Substitutions in a minibinder against rice transcription elongation factor 1 homolog

The binder covers a helix and neighbouring loops on transcription elongation factor 1 homolog from Oryza sativa subsp. japonica, a surface where hydrophobic side chains lie beside a run of acidic ones. All structures and outcomes here are computed, so experiments might show something different.

The target sequence: MGKRKSAAKPPPKKRMDKLDTVFSCPFCNHGSSVECRIDMKNLIGEASCRICQENFSTTVNALTEPIDIYSEWIDECERVNNVEDDDGA

The starting minibinder, 91 residues long: SLFRRFIRRQKRKVRRYRRYFPPRILRFLLKLIRILERARSKRNMRFYVNLLRILVDFIRYYIRRNGAEDPEAEEDEETLAELEAEAAANQ

The binder meets this surface mainly through helices 2 and 3 and the loop between them. Each mutant is made from and compared with the template, the best design so far. Substitutions always belong to the binder.

1. K31L replaces a helix 2 lysine that hydrogen-bonds to target S71 and forms a salt bridge with target D75. What is its predicted impact on binding? Strongly negative, and the template stays. Leucine rests against target S71 but makes neither polar interaction, which suggests that this spot needs a charged partner more than extra hydrophobic surface.

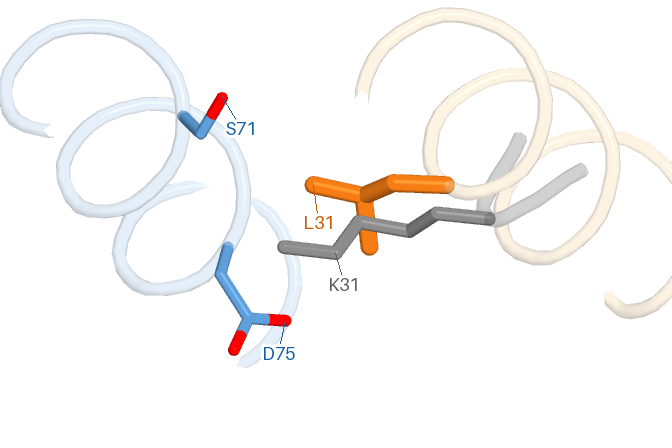
K31L beside target S71 and D75, with the old side chain gray, the new one orange and target residues blue. These views use one predicted model apiece and draw its polar contacts as dashes; some don't hold up in repeat predictions, and the text doesn't count them.

2. F47W+P71E changes a helix 3 phenylalanine lying against target C77, E78 and N81, and a loop proline with no lasting target contact. How does predicted affinity respond? There is no discernible effect, and neither substitution is kept. Tryptophan retains target C77 and E78 and reaches P26 and F27, while the glutamate finds no steady partner. Binder N44 and Y48 lose their hydrogen bonds to target N81, perhaps cancelling the added packing.

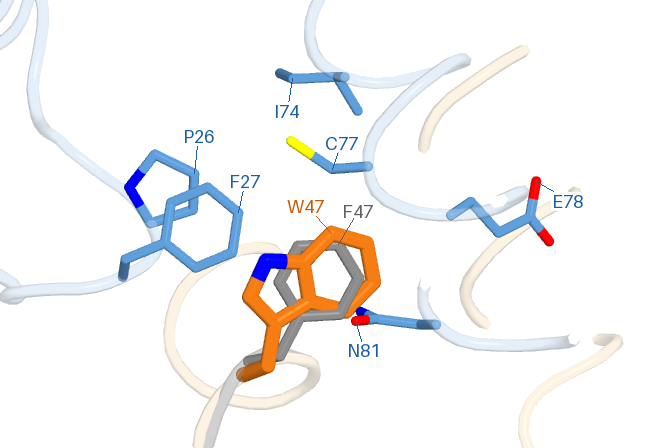
F47W among target P26, F27, I74, C77, E78 and N81.

3. K31L+F47W replaces the lysine bound to target S71 and D75 and the phenylalanine on target C77, E78 and N81. In which direction does the pair push modelled binding? Downward, so the template holds. Tryptophan again reaches target P26 and F27, and the hydrogen bonds to target N81 again disappear. Binder R34 now pairs with target D75, but losing the lysine remains the likely cost, given the first mutant.

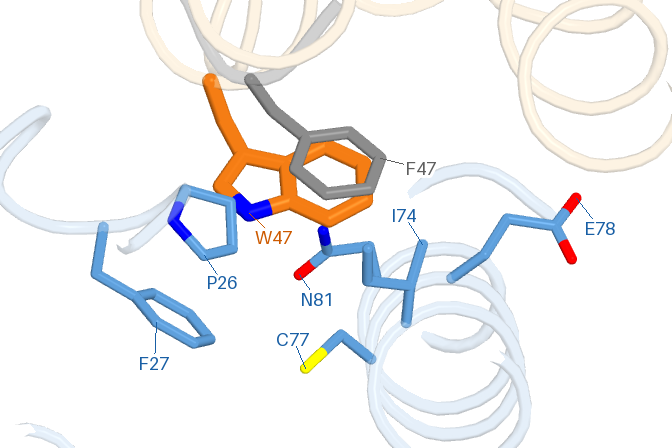
F47W with target P26, F27, C77, E78 and N81 nearby.

4. I25N+K31H alters a helix 2 isoleucine touching target I67 and the lysine paired with target D75. Will the binder engage the target more strongly? No, it is predicted to bind less strongly, and both substitutions are dropped. Asparagine still touches target I67, and histidine hydrogen-bonds to target D75 without a salt bridge. Either the more polar side chain at binder position 25 or the largely uncharged one at 31 could be responsible.

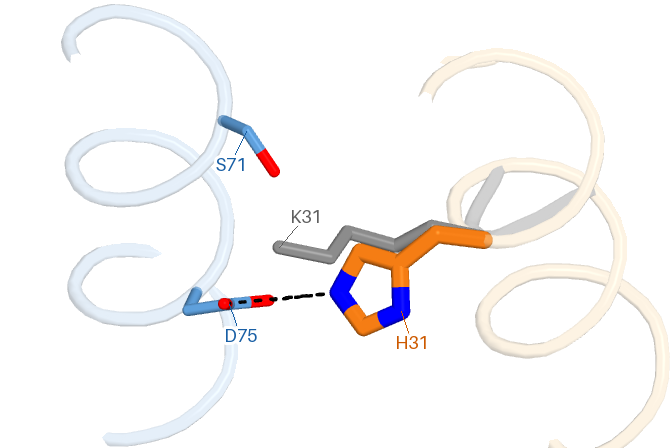
K31H next to target S71 and D75.

5. F28L+Y48Q replaces a helix 2 ring lying on target I67, Y70 and S71, and a helix 3 tyrosine hydrogen-bonded to target N81. Should we expect improvement? No, expect no meaningful change, and the template stays. Leucine covers the same target residues, so an aromatic ring seems dispensable there. Glutamine has no steady contact and binder R38 loses its salt bridge to target E78, but binder R43 pairs with target E84 and D85, possibly compensating.

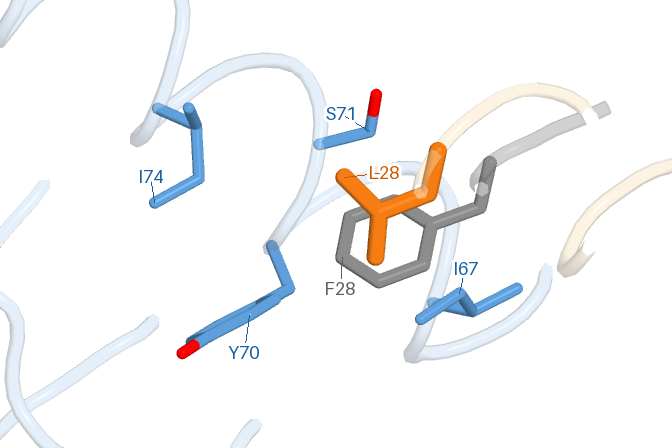
F28L against target I67, Y70, S71 and I74.

6. F47I+I54D changes the helix 3 phenylalanine on target C77, E78 and N81 and an isoleucine of the same helix on target Y70. Should this mutant bind worse than the template? Yes, it is predicted to be far worse and is discarded. No reliable bound arrangement emerges, so there are no new contacts to examine. Burying a charged aspartate near an acidic surface is plausibly costly, but removing the ring may also contribute.

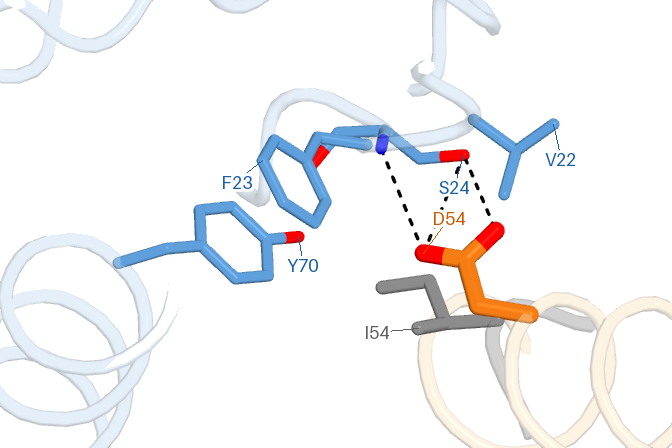
I54D with target V22, F23, S24 and Y70.

7. S41R replaces a serine that only grazes target D85 from the loop between binder helices 2 and 3. How would you describe its impact on binding? Slightly positive in the prediction, and the mutant becomes the template. Arginine makes no lasting target contact, so the contacts do not explain the gain, although a general attraction to the acidic surface is possible.

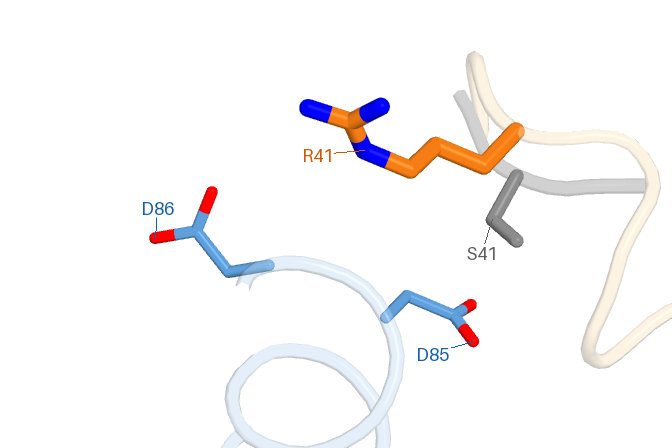
S41R near target D85 and D86, with the old binder laid onto the new pose.

8. R41S+N44H restores serine in place of that unpartnered arginine and changes a loop asparagine that brushes target N81 and D85. What happens to computed affinity? It increases, and this mutant is the new template. Histidine lies against target N81 and E84 and hydrogen-bonds to the N81 backbone and to D85. Binder S41 also bonds to target D85, and binder R43 to the target E84 backbone. N44H is now the only difference from the start, so it appears to be what seats this loop.

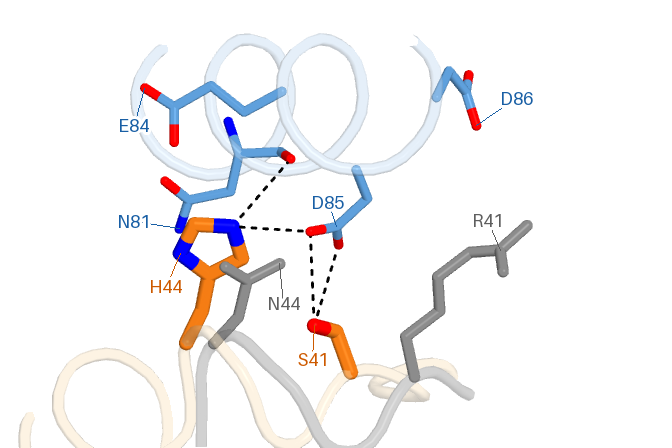
R41S+N44H beside target N81, E84, D85 and D86.

9. K11R+R40E changes a helix 1 lysine and a loop arginine, neither in steady contact with the target. Which way does predicted binding move? It stays about where it is, and so does the template. Neither new side chain engages the target. Despite some contact changes elsewhere, these positions seem too peripheral to matter much.

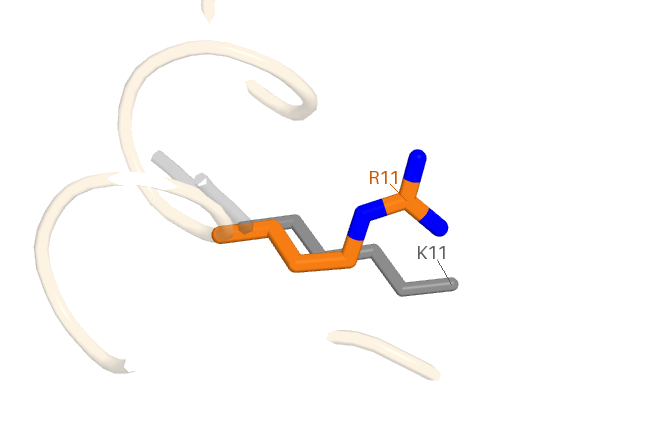
K11R, with no target residue close enough to be drawn.

10. D57W+Y61V replaces a helix 3 aspartate with no steady partner and a nearby tyrosine that skims target L19. Will the pair give a stronger hold on the target? No, a weaker one is predicted, and it is not kept. Tryptophan hardly reaches target V22, valine rests on target L19, and binder H44 loses its bond to the target N81 backbone. The large ring may add bulk without useful burial, but the two effects cannot be separated.

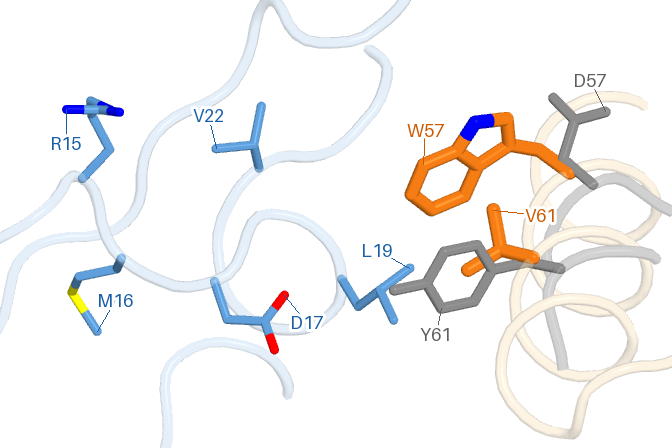
D57W+Y61V near target R15, M16, D17, L19 and V22.

11. I25W+N50M changes the isoleucine on target I67 and a helix 3 asparagine that bonds to the target P26 backbone and touches target N29. Is better binding to be expected? No, expect a decline, leaving the template in place. Tryptophan adds target M16 and D17, while methionine lies on target S24 and P26 without the hydrogen bond. The binder shifts, and its F28 and L32 leave target I74. Either the added bulk or the lost bond could unseat it.

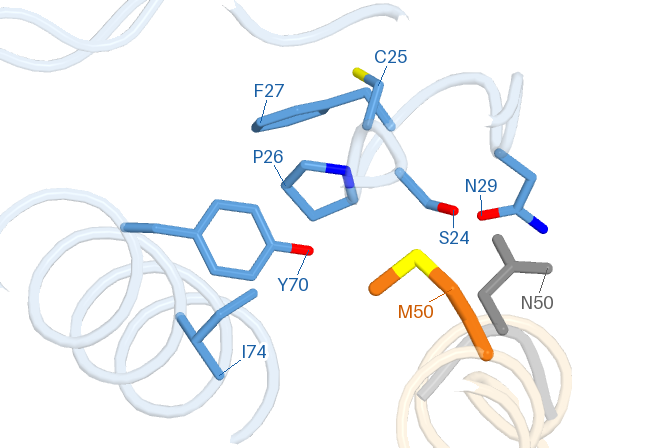
N50M among target S24, P26, F27, N29, Y70 and I74.

12. R24K+P71E changes a helix 2 arginine that touches target I67 and forms salt bridges with target E65 and D68, plus the loop proline without a steady contact. Should the mutant bind worse than the template? No, it is predicted to bind about the same, and it is not adopted. Lysine keeps the bridge to target D68 and trades the E65 bridge for a hydrogen bond to the target L63 backbone, apparently an even exchange. The glutamate remains unpartnered.

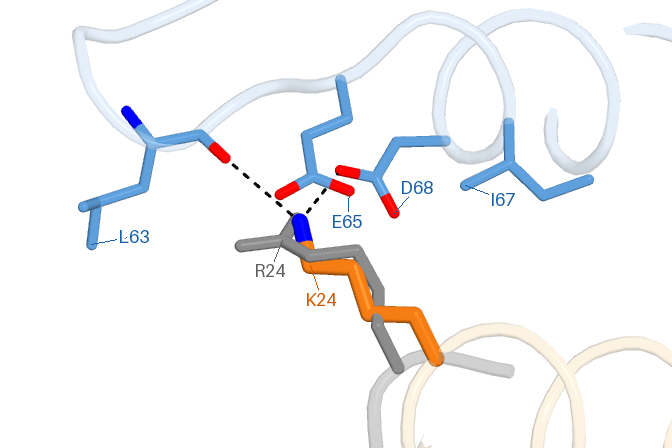
R24K beside target L63, E65, I67 and D68.

13. K31L again removes the lysine bound to target S71 and D75, now in the template carrying N44H. What is its impact on modelled binding here? Negative, so the lysine stays. Leucine touches both target residues but bonds to neither. Mere contact seems a poor substitute for charge pairing, even with binder R27 gaining a salt bridge to target D68.

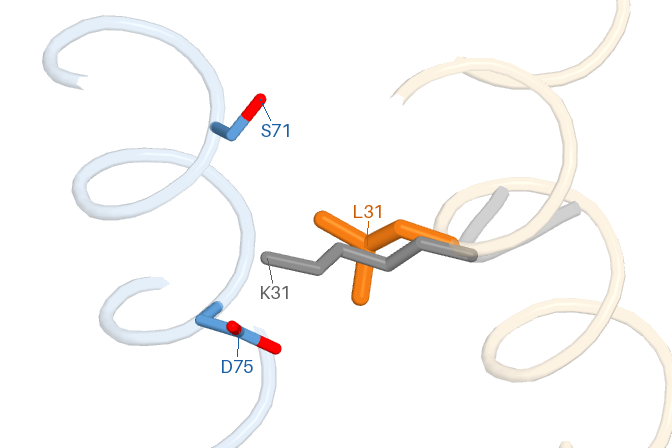
K31L facing target S71 and D75.

14. K31T+E84N replaces the same lysine on target S71 and D75, and a binder helix 4 glutamate in glancing contact with target N29. What is the effect on predicted affinity? It decreases, and the template is unchanged. Threonine scarcely reaches the lysine's partners, while asparagine remains as marginal as the glutamate. The likelier cause is that threonine, though polar, is short and uncharged.

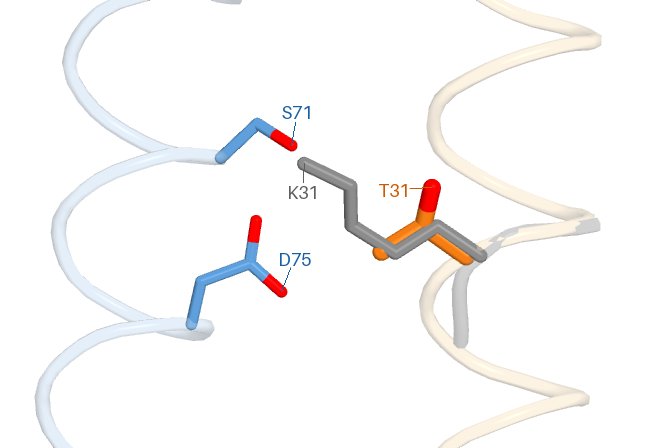
K31T near target S71 and D75.

15. R24K+F47W changes the arginine on target E65, I67 and D68 and the phenylalanine on target C77 and E78. In which direction does this push computed binding? Slightly upward, and both substitutions enter the template. Lysine bonds to the target L63 backbone and keeps the D68 bridge. Tryptophan adds target P26 and I74, plausibly filling the space between the target's loop and helix. Each substitution makes little difference when paired with P71E, so neither can take sole credit.

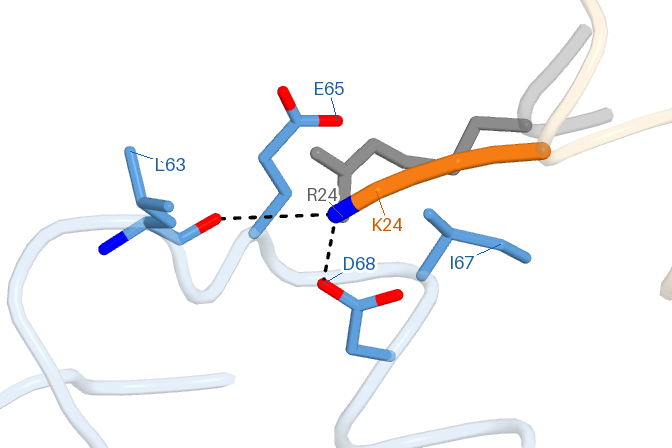
R24K with target L63, E65, I67 and D68 around it.

16. K24R+K31L replaces the lysine bonded to target L63 and D68 and the one bonded to target S71 and D75. Will the binder engage more strongly? No, less strongly according to the prediction, and both lysines stay. Arginine keeps the existing contacts and adds a bridge to target E65, whereas leucine only touches target S71. K31L is the probable cause, since it also lowers predicted binding alone.

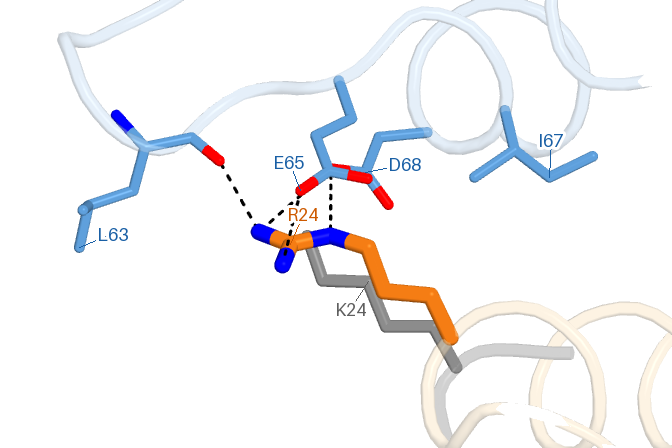
K24R next to target L63, E65, I67 and D68.

17. K24H replaces the lysine that bonds to the target L63 backbone, lies along target E65 and I67, and pairs with target D68. Should we expect the binder to improve? No, a decline is expected, and the template stands. Histidine hydrogen-bonds to target E65 and still touches I67, but gives up L63 and D68. Lysine and arginine both bridge to target D68, suggesting that length and positive charge matter here.

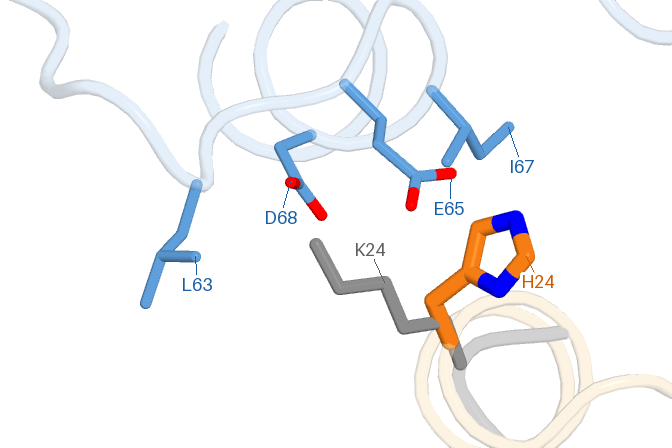
K24H beside target L63, E65, I67 and D68.

18. N50W replaces the asparagine that now bonds to the backbone of target P26 and F27 and touches target N29. Should this mutant bind worse than the template? Yes, slightly worse in the prediction, so it is not kept. Tryptophan spreads over target S24, C25, P26, N29 and I74 and hydrogen-bonds to N29. However, the backbone bonds vanish and binder F28 and L32 lose target I74, so the ring probably displaces a little more than it adds.

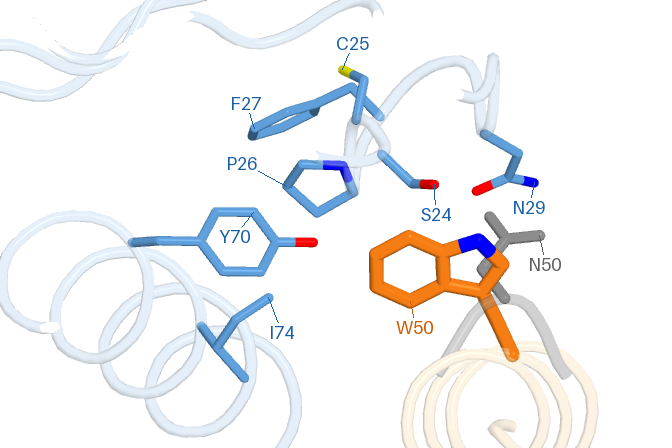
N50W among target S24, C25, P26, F27, N29 and I74.

The best design is mutant 15, which carries R24K+N44H+F47W relative to the start. It is predicted to bind far better than the starting design, with a confidently modelled interface.

Its sequence: SLFRRFIRRQKRKVRRYRRYFPPKILRFLLKLIRILERARSKRHMRWYVNLLRILVDFIRYYIRRNGAEDPEAEEDEETLAELEAEAAANQ

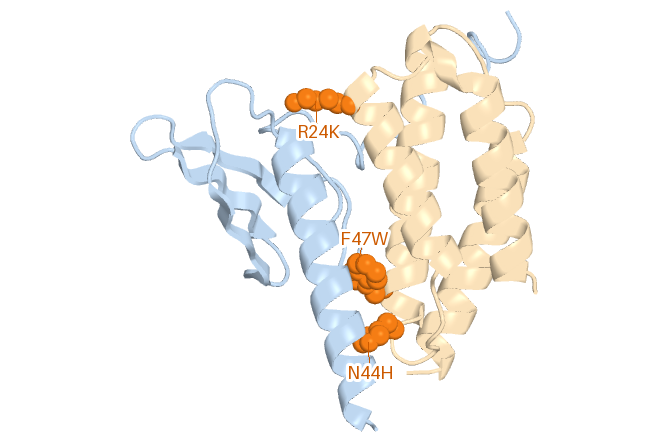
The whole final complex, with the target pale blue, the binder pale orange and the side chains changed by R24K+N44H+F47W as orange spheres.

Against this target, the predictions favor long, positively charged side chains on binder helix 2, facing the acidic helix. The clearest case is binder K31, paired with target D75 and S71. Position 24 takes lysine or arginine to reach target D68, and binder R38, though never substituted, pairs with target E78.

Beside these charges, the predictions favor hydrophobic cover for target I67, Y70 and I74, supplied by binder I25, F28, L32, L51, I54 and F58. Leucine appears acceptable at binder position 28, and position 47 suits an aromatic ring, with tryptophan spanning target P26 and the helix. At the edges, they favor hydrogen bonding, with binder H44, S41 and R43 holding the stretch of target N81, E84 and D85, and the compact binder N50 holding the backbone of target P26 and F27.

The changes to avoid are short or neutral side chains at binder positions 24 and 31 and bulky replacements at 50. Mutants with paired substitutions also cast doubt on an acid at 54, on tryptophan at 25 or 57, and on losing the ring at 47. Added packing seems to help predicted binding only when the key salt bridges and backbone hydrogen bonds survive it.